The target is a bacterial YdhG-like domain-containing protein.

Target sequence: MAQIVPTELQTDINCQVLDHVKGLSAHSDIVEALGAAMNPLGDVQFFCPDPQQYLYAVASTKGIIIALAVGMNTIGFRLDDRMKERALVSGGAAYPECGKQWVSFTLFQNDWPKVDIEFWARKAYVAARELER

Starting minibinder sequence: QRPLTPAERAQAKRDIQVAERQLRAVLEDPHYHDHHEKRERAKRLISLLDFAYENLYGPDFRQTPEGERYVELRRLYRRFLREN

All structures and outcomes described here were computed from models of the binding interface, and none was measured.

## Mutant 1: Q11N/D15I

With Q11N/D15I, the design ranked far below the starting sequence in predicted binding. In the binder's first helix, Q11 had made no lasting contact, while D15 had rested against target F108. The mutant could not be docked reliably, leaving no new contacts to inspect. Isoleucine might seem a natural neighbor for an aromatic ring, so the old contacts did not explain the loss.

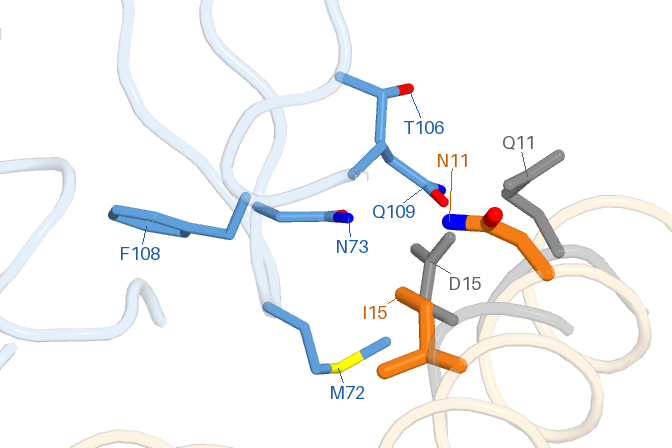
Binder D15I and Q11N are shown near target M72, N73 and F108, with old side chains gray, new ones orange and target residues blue. Each close-up shows one of several predicted models, with close polar atoms joined by dashes; the text counts only contacts that most of the models share.

## Mutant 2: R2I/F51Y

Introducing R2I/F51Y severely impaired predicted binding. R2, in the binder's N-terminal loop, had hydrogen-bonded to target H20 and G23 and lain against G23 and L24. F51, in the second helix, had nestled among target S25, A26, H27, G71 and M72. No convincing complex formed. Isoleucine lacks arginine's side-chain donors, and tyrosine adds a hydroxyl to a possibly snug site, so either could have been responsible.

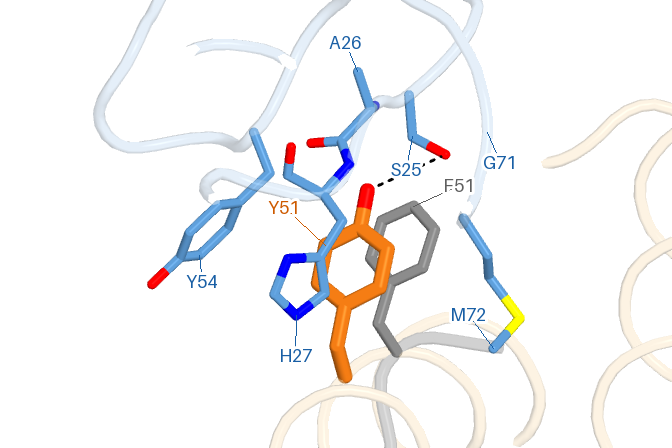
Binder F51Y is shown among target S25, A26, H27, Y54, G71 and M72.

## Mutant 3: R44G/L48Y

Under R44G/L48Y, the computed affinity fell sharply. In the binder's second helix, R44 had leaned on target Q109, and L48 on target H27 and M72. The mutant's placement was uncertain. Glycine removes a side chain and tends to loosen a helix, while tyrosine may have been too bulky for the space leucine had filled.

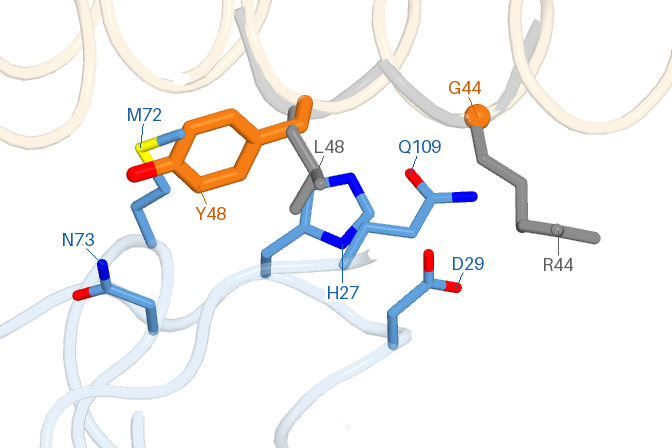
Binder L48Y and R44G are overlaid on the earlier pose beside target H27, D29, M72 and Q109.

## Mutant 4: R2P/E8K

Judged against the working design, still the starting sequence, R2P/E8K gave much weaker modelled binding. Binder E8, in the first helix, had only grazed target H20, whereas R2 had engaged target H20, G23 and L24. No dependable binding mode emerged. Proline removes arginine's hydrogen-bonding groups and restricts the loop, which plausibly mattered, although the charge reversal at position 8 could have contributed.

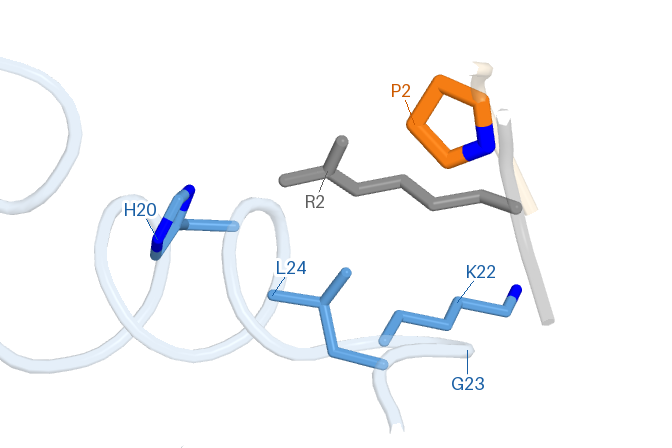
Binder R2P is superimposed on the earlier pose near target H20, K22, G23 and L24.

## Mutant 5: D15N/L48K

For the binder carrying D15N/L48K, association was predicted to be strongly disfavored relative to the working design. Binder D15 had touched target F108, and L48 had touched target H27 and M72, but the new side chains could not be located with confidence. The pair removed a negative charge from one helix and added a positive charge to another, and this mutant alone could not separate the two effects.

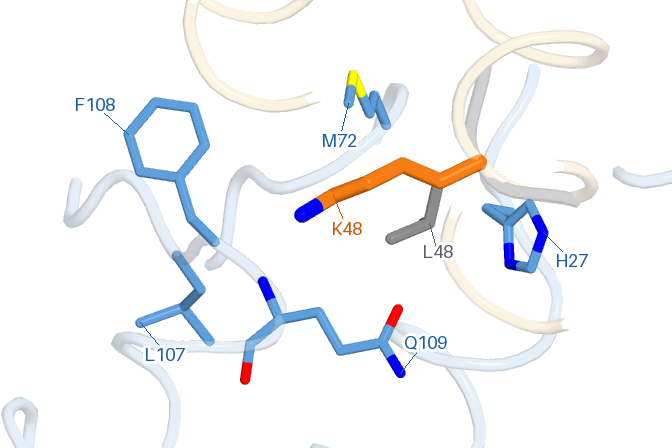
Binder L48K is laid onto the earlier pose near target H27, M72, F108 and Q109.

## Mutant 6: K38R/L48D

After K38R/L48D, the binder showed a large loss in predicted affinity. K38R was a conservative exchange at a second-helix position with no steady contact. L48D put a short, acidic side chain where leucine had met target H27 and M72. The complex was poorly defined, but the cost of stripping water from a carboxylate, with target D29 nearby, offered a plausible explanation.

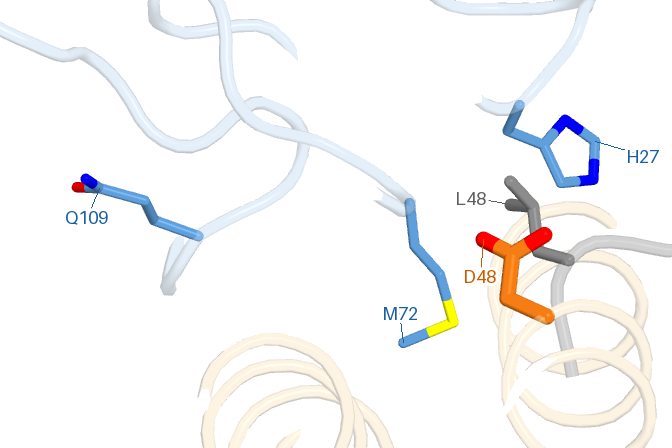
Binder L48D is shown beside target H27, M72 and Q109.

## Mutant 7: R2L/V18L

With R2L/V18L, the binder was predicted to rank well below the working design. Leucine at position 2 could not reproduce arginine's side-chain hydrogen bonding to target H20. In the first helix, V18L enlarged a residue already in contact with target F108. Without a trustworthy docked structure, lost polar bonds and crowding both remained possible causes.

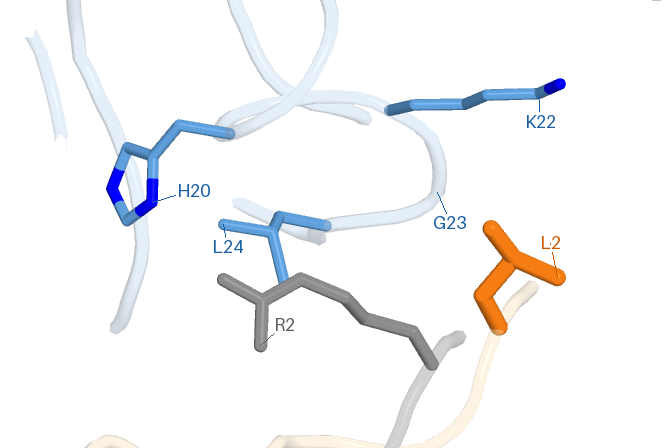
Binder R2L is shown with target H20, K22, G23 and L24.

## Mutant 8: L23F/R78K

Introducing L23F/R78K had essentially no effect on predicted binding. Binder positions 23 and 78, in the first and third helices, made no persistent contact with the target before or after mutation, which probably explained the tolerance. Neither mutation was kept.

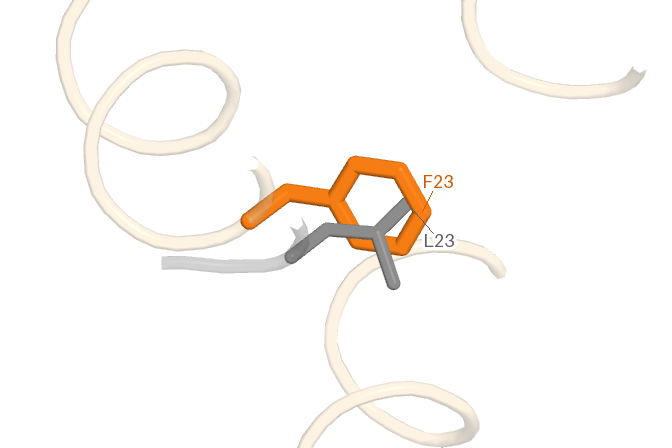
Binder L23F is shown with no target residue close enough to draw.

## Mutant 9: V18A/L48Y

Under V18A/L48Y, the expected affinity dropped steeply. Alanine trimmed the binder side chain that had met target F108, and tyrosine again replaced the leucine beside target H27 and M72. The binder found no well-defined seat. Both mutants containing L48Y had now fared badly, suggesting a poor fit for the ring, although neither tested it alone.

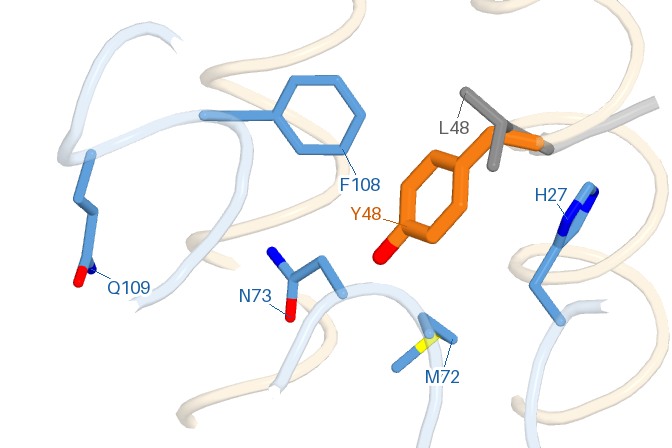
Binder L48Y is shown near target H27, M72, N73, F108 and Q109.

## Mutant 10: R2G/D15N

Compared with the working design, R2G/D15N conferred greatly diminished binding in the prediction. Glycine removed the binder side chain that had reached target H20 and probably made the loop more mobile. Asparagine kept roughly the shape of D15 beside target F108, but not its charge. No reliable interface remained to show which mattered more.

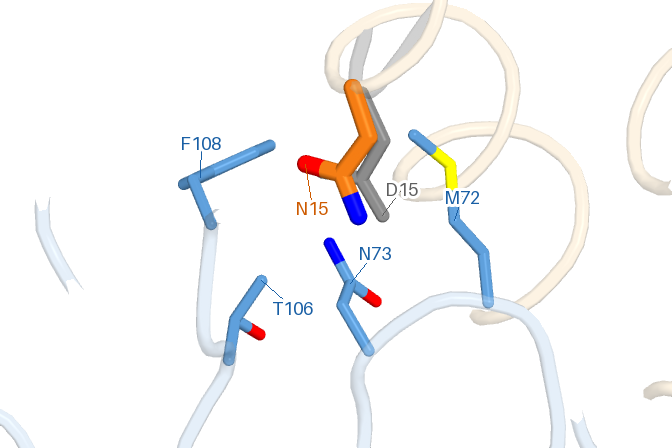
Binder D15N is overlaid on the earlier pose with target M72, N73, T106 and F108.

## Mutant 11: Q22E/L45A

For the Q22E/L45A binder, modelled association was far less favorable than for the working design. Binder Q22, in the first helix, had only brushed target F108 and N110, and L45, in the second, had scarcely reached target Q109. Yet the mutant could not be placed securely. Such light contacts did not explain the size of the loss, though the added charge or altered packing between the helices might have played a part.

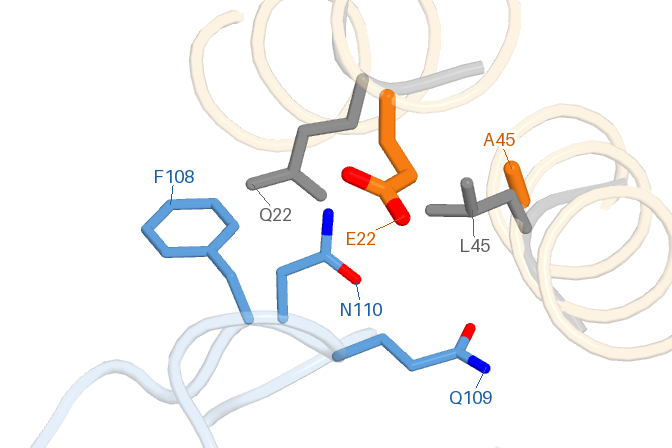
Binder Q22E and L45A are set on the earlier pose near target F108, Q109 and N110.

## Mutant 12: D15N/L48R

After D15N/L48R, the binder lost much of its computed affinity. The old contacts, binder D15 with target F108 and binder L48 with target H27 and M72, gave way to an uncertain arrangement. Arginine may have been awkward to accommodate, but D15N had now accompanied large losses with three different partners, casting suspicion on the loss of aspartate.

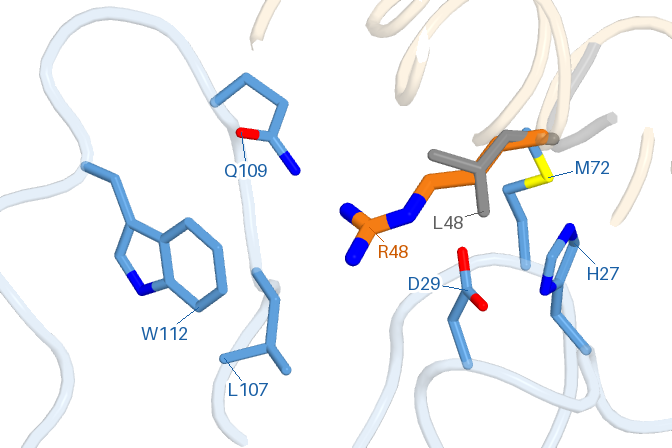
Binder L48R is shown near target H27, D29, M72, Q109 and W112.

## Mutant 13: K38H/E40R

With K38H/E40R, the binder ranked above the working design in predicted binding. Neither second-helix position held a steady contact with the target before or after, so direct contacts did not account for the gain. A change in surface charge or helix behavior was possible. Both mutations were carried forward into a new working design.

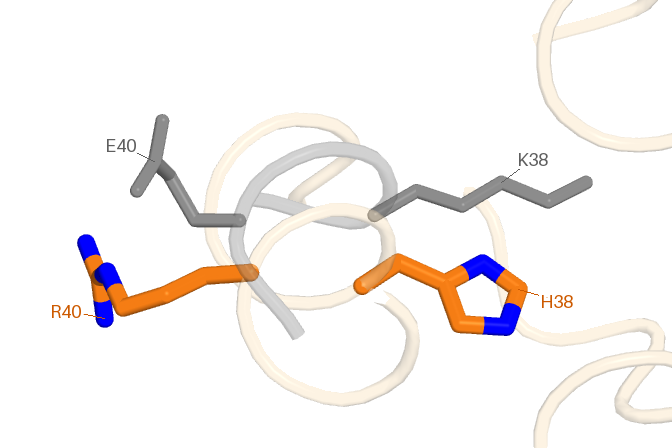
Binder E40R and K38H are shown with no target residue near enough to draw.

## Mutant 14: V18P/R41V

Introduced into the new working design, V18P/R41V badly impaired modelled binding. Binder V18 had lain against target F108, and R41, in the second helix, had hydrogen-bonded to target N110. The mutant had no credible docking position. Proline could have distorted the first helix, and valine's side chain could not replace arginine's hydrogen bond.

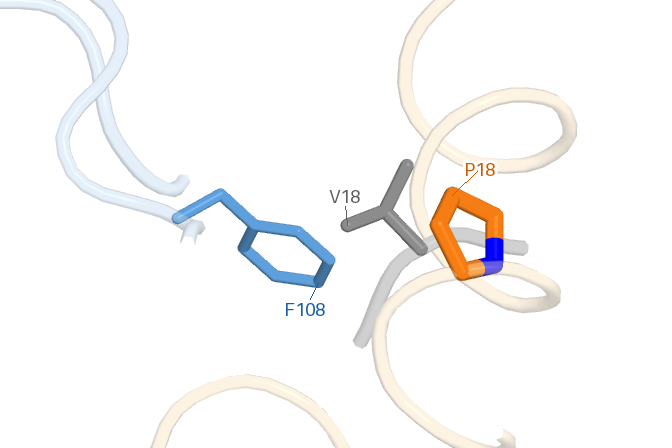
Binder V18P is shown beside target F108.

## Mutant 15: D15W/Q22V

Under D15W/Q22V, predicted affinity moved far downward. In the working design, binder D15 now sat against target M72 as well as F108, and Q22 against target N110. The mutant's contacts could not be assigned. Tryptophan may have overfilled the space at position 15, while valine offered a shorter, nonpolar side chain to a polar neighbor.

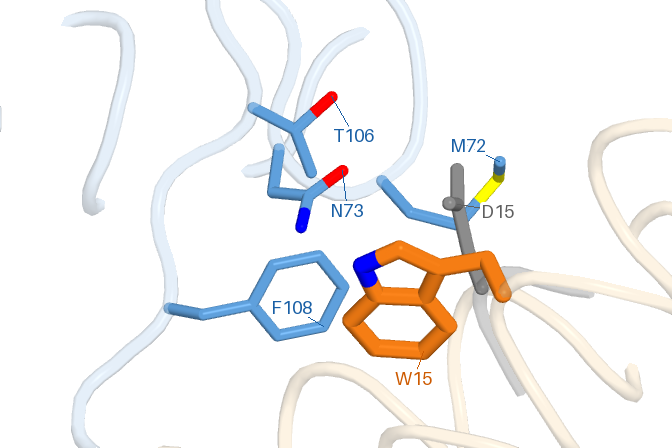
Binder D15W is shown with target M72, N73, T106 and F108.

## Mutant 16: A25R/L48K

Judged against the working design, A25R/L48K conferred improved predicted binding. Binder A25, in the first helix, had made no regular contact, but R25 formed a salt bridge with target D111. K48 retained leucine's packing against target H27 and M72, added contacts with D29 and F108, and formed a salt bridge with D29. Elsewhere, binder A19 gained contact with target M72, while A52 lost it and R44 left target Q109.

Lysine appeared to suit this site because its methylene groups could pack while its amine reached an acid. L48K had fared very poorly alongside D15N, so its context evidently mattered, and neither salt bridge could take sole credit. Both mutations were kept.

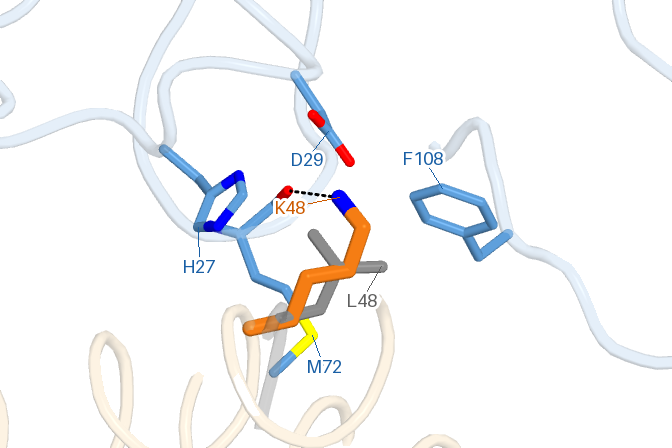
Binder L48K is shown among target H27, D29, M72 and F108.

## Mutant 17: V18N/E28R

For the binder carrying V18N/E28R, association was predicted to be favored over the working design. Binder V18 by then only skimmed target F108 and N110, whereas N18 hydrogen-bonded to target Q109. Position 28, also in the first helix, made no sustained contact as either residue. Trading marginal packing for an amide hydrogen bond was a plausible source of the gain, though the charge reversal may also have helped. Both mutations joined the working design.

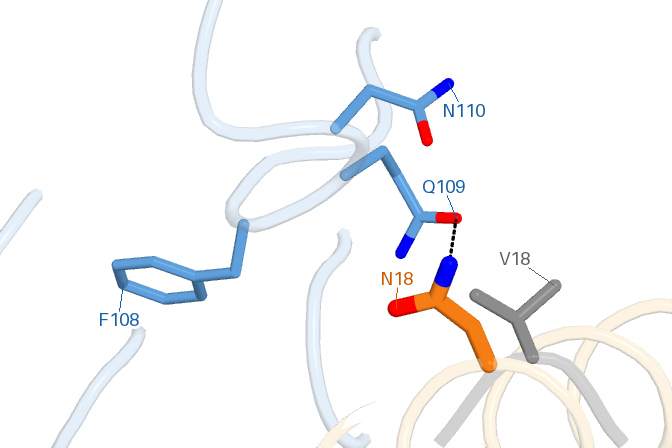
Binder V18N is shown near target F108, Q109 and N110.

## Mutant 18: Q1Y/K48D

After Q1Y/K48D, the binder showed a large loss in expected affinity relative to the working design. Q1, in the binder's terminal loop, had hydrogen-bonded to target S25, and K48 had paired with target D29 while resting on H27 and M72. No clear bound arrangement emerged. Aspartate probably turned attraction to D29 into repulsion, consistent with the earlier loss under K38R/L48D, although removing the glutamine could also have hurt.

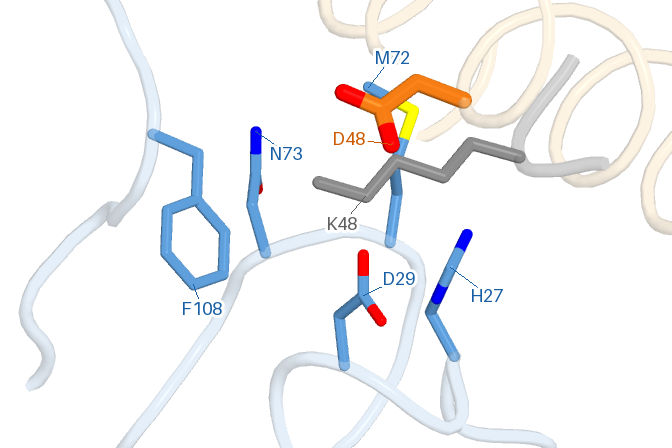
Binder K48D is shown with target H27, D29, M72, N73 and F108.

## What the target wants

The best design was mutant 17, which carried V18N/A25R/E28R/K38H/E40R/L48K. It ranked far above the start in predicted binding, and its interface was modelled with confidence.

Final sequence: QRPLTPAERAQAKRDIQNAERQLRRVLRDPHYHDHHEHRRRAKRLISKLDFAYENLYGPDFRQTPEGERYVELRRLYRRFLREN

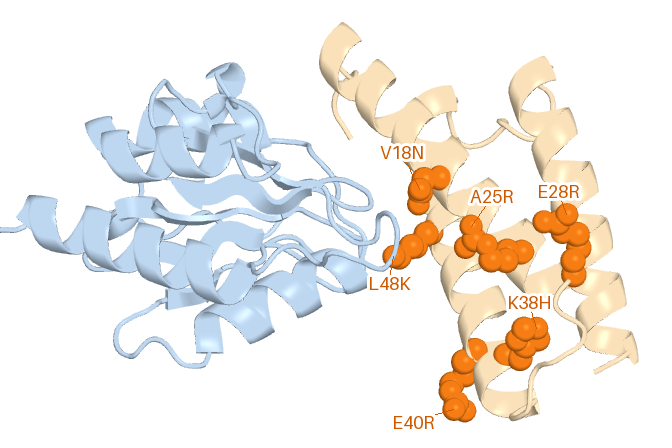
The final complex is shown with the target pale blue, the binder pale orange and side chains that differ from the start as orange spheres.

The predictions favored a terminal binder loop rich in hydrogen bonds, with Q1 bonding to target S25 and R2 to the backbones of target H20, K22 and G23. On the second helix, they favored phenylalanine at 51, surrounded by target S25, A26, H27, Y54, G71 and M72, and a small polar S47 bonding to target H27. Long, basic side chains suited positions 44 and 48, where R44 and K48 both ended in salt bridges with target D29.

On the first helix, the favored contact residues were small or polar. Binder D15 and A19 lay against target M72, and D15, N18 and Q22 hydrogen-bonded to target N73, Q109 and the F108 backbone, respectively. Every gain also included a new arginine, at binder position 25, 28 or 40. None of these held a steady contact in the final model, where the R25 bridge to target D111 was no longer evident, so any benefit may have come through overall charge.

The predictions argued against replacing binder R2 or D15, placing aspartate or tyrosine at 48, or putting glycine or proline in the contacting helices. Because every mutant carried two mutations, these preferences remain inferences from pairs.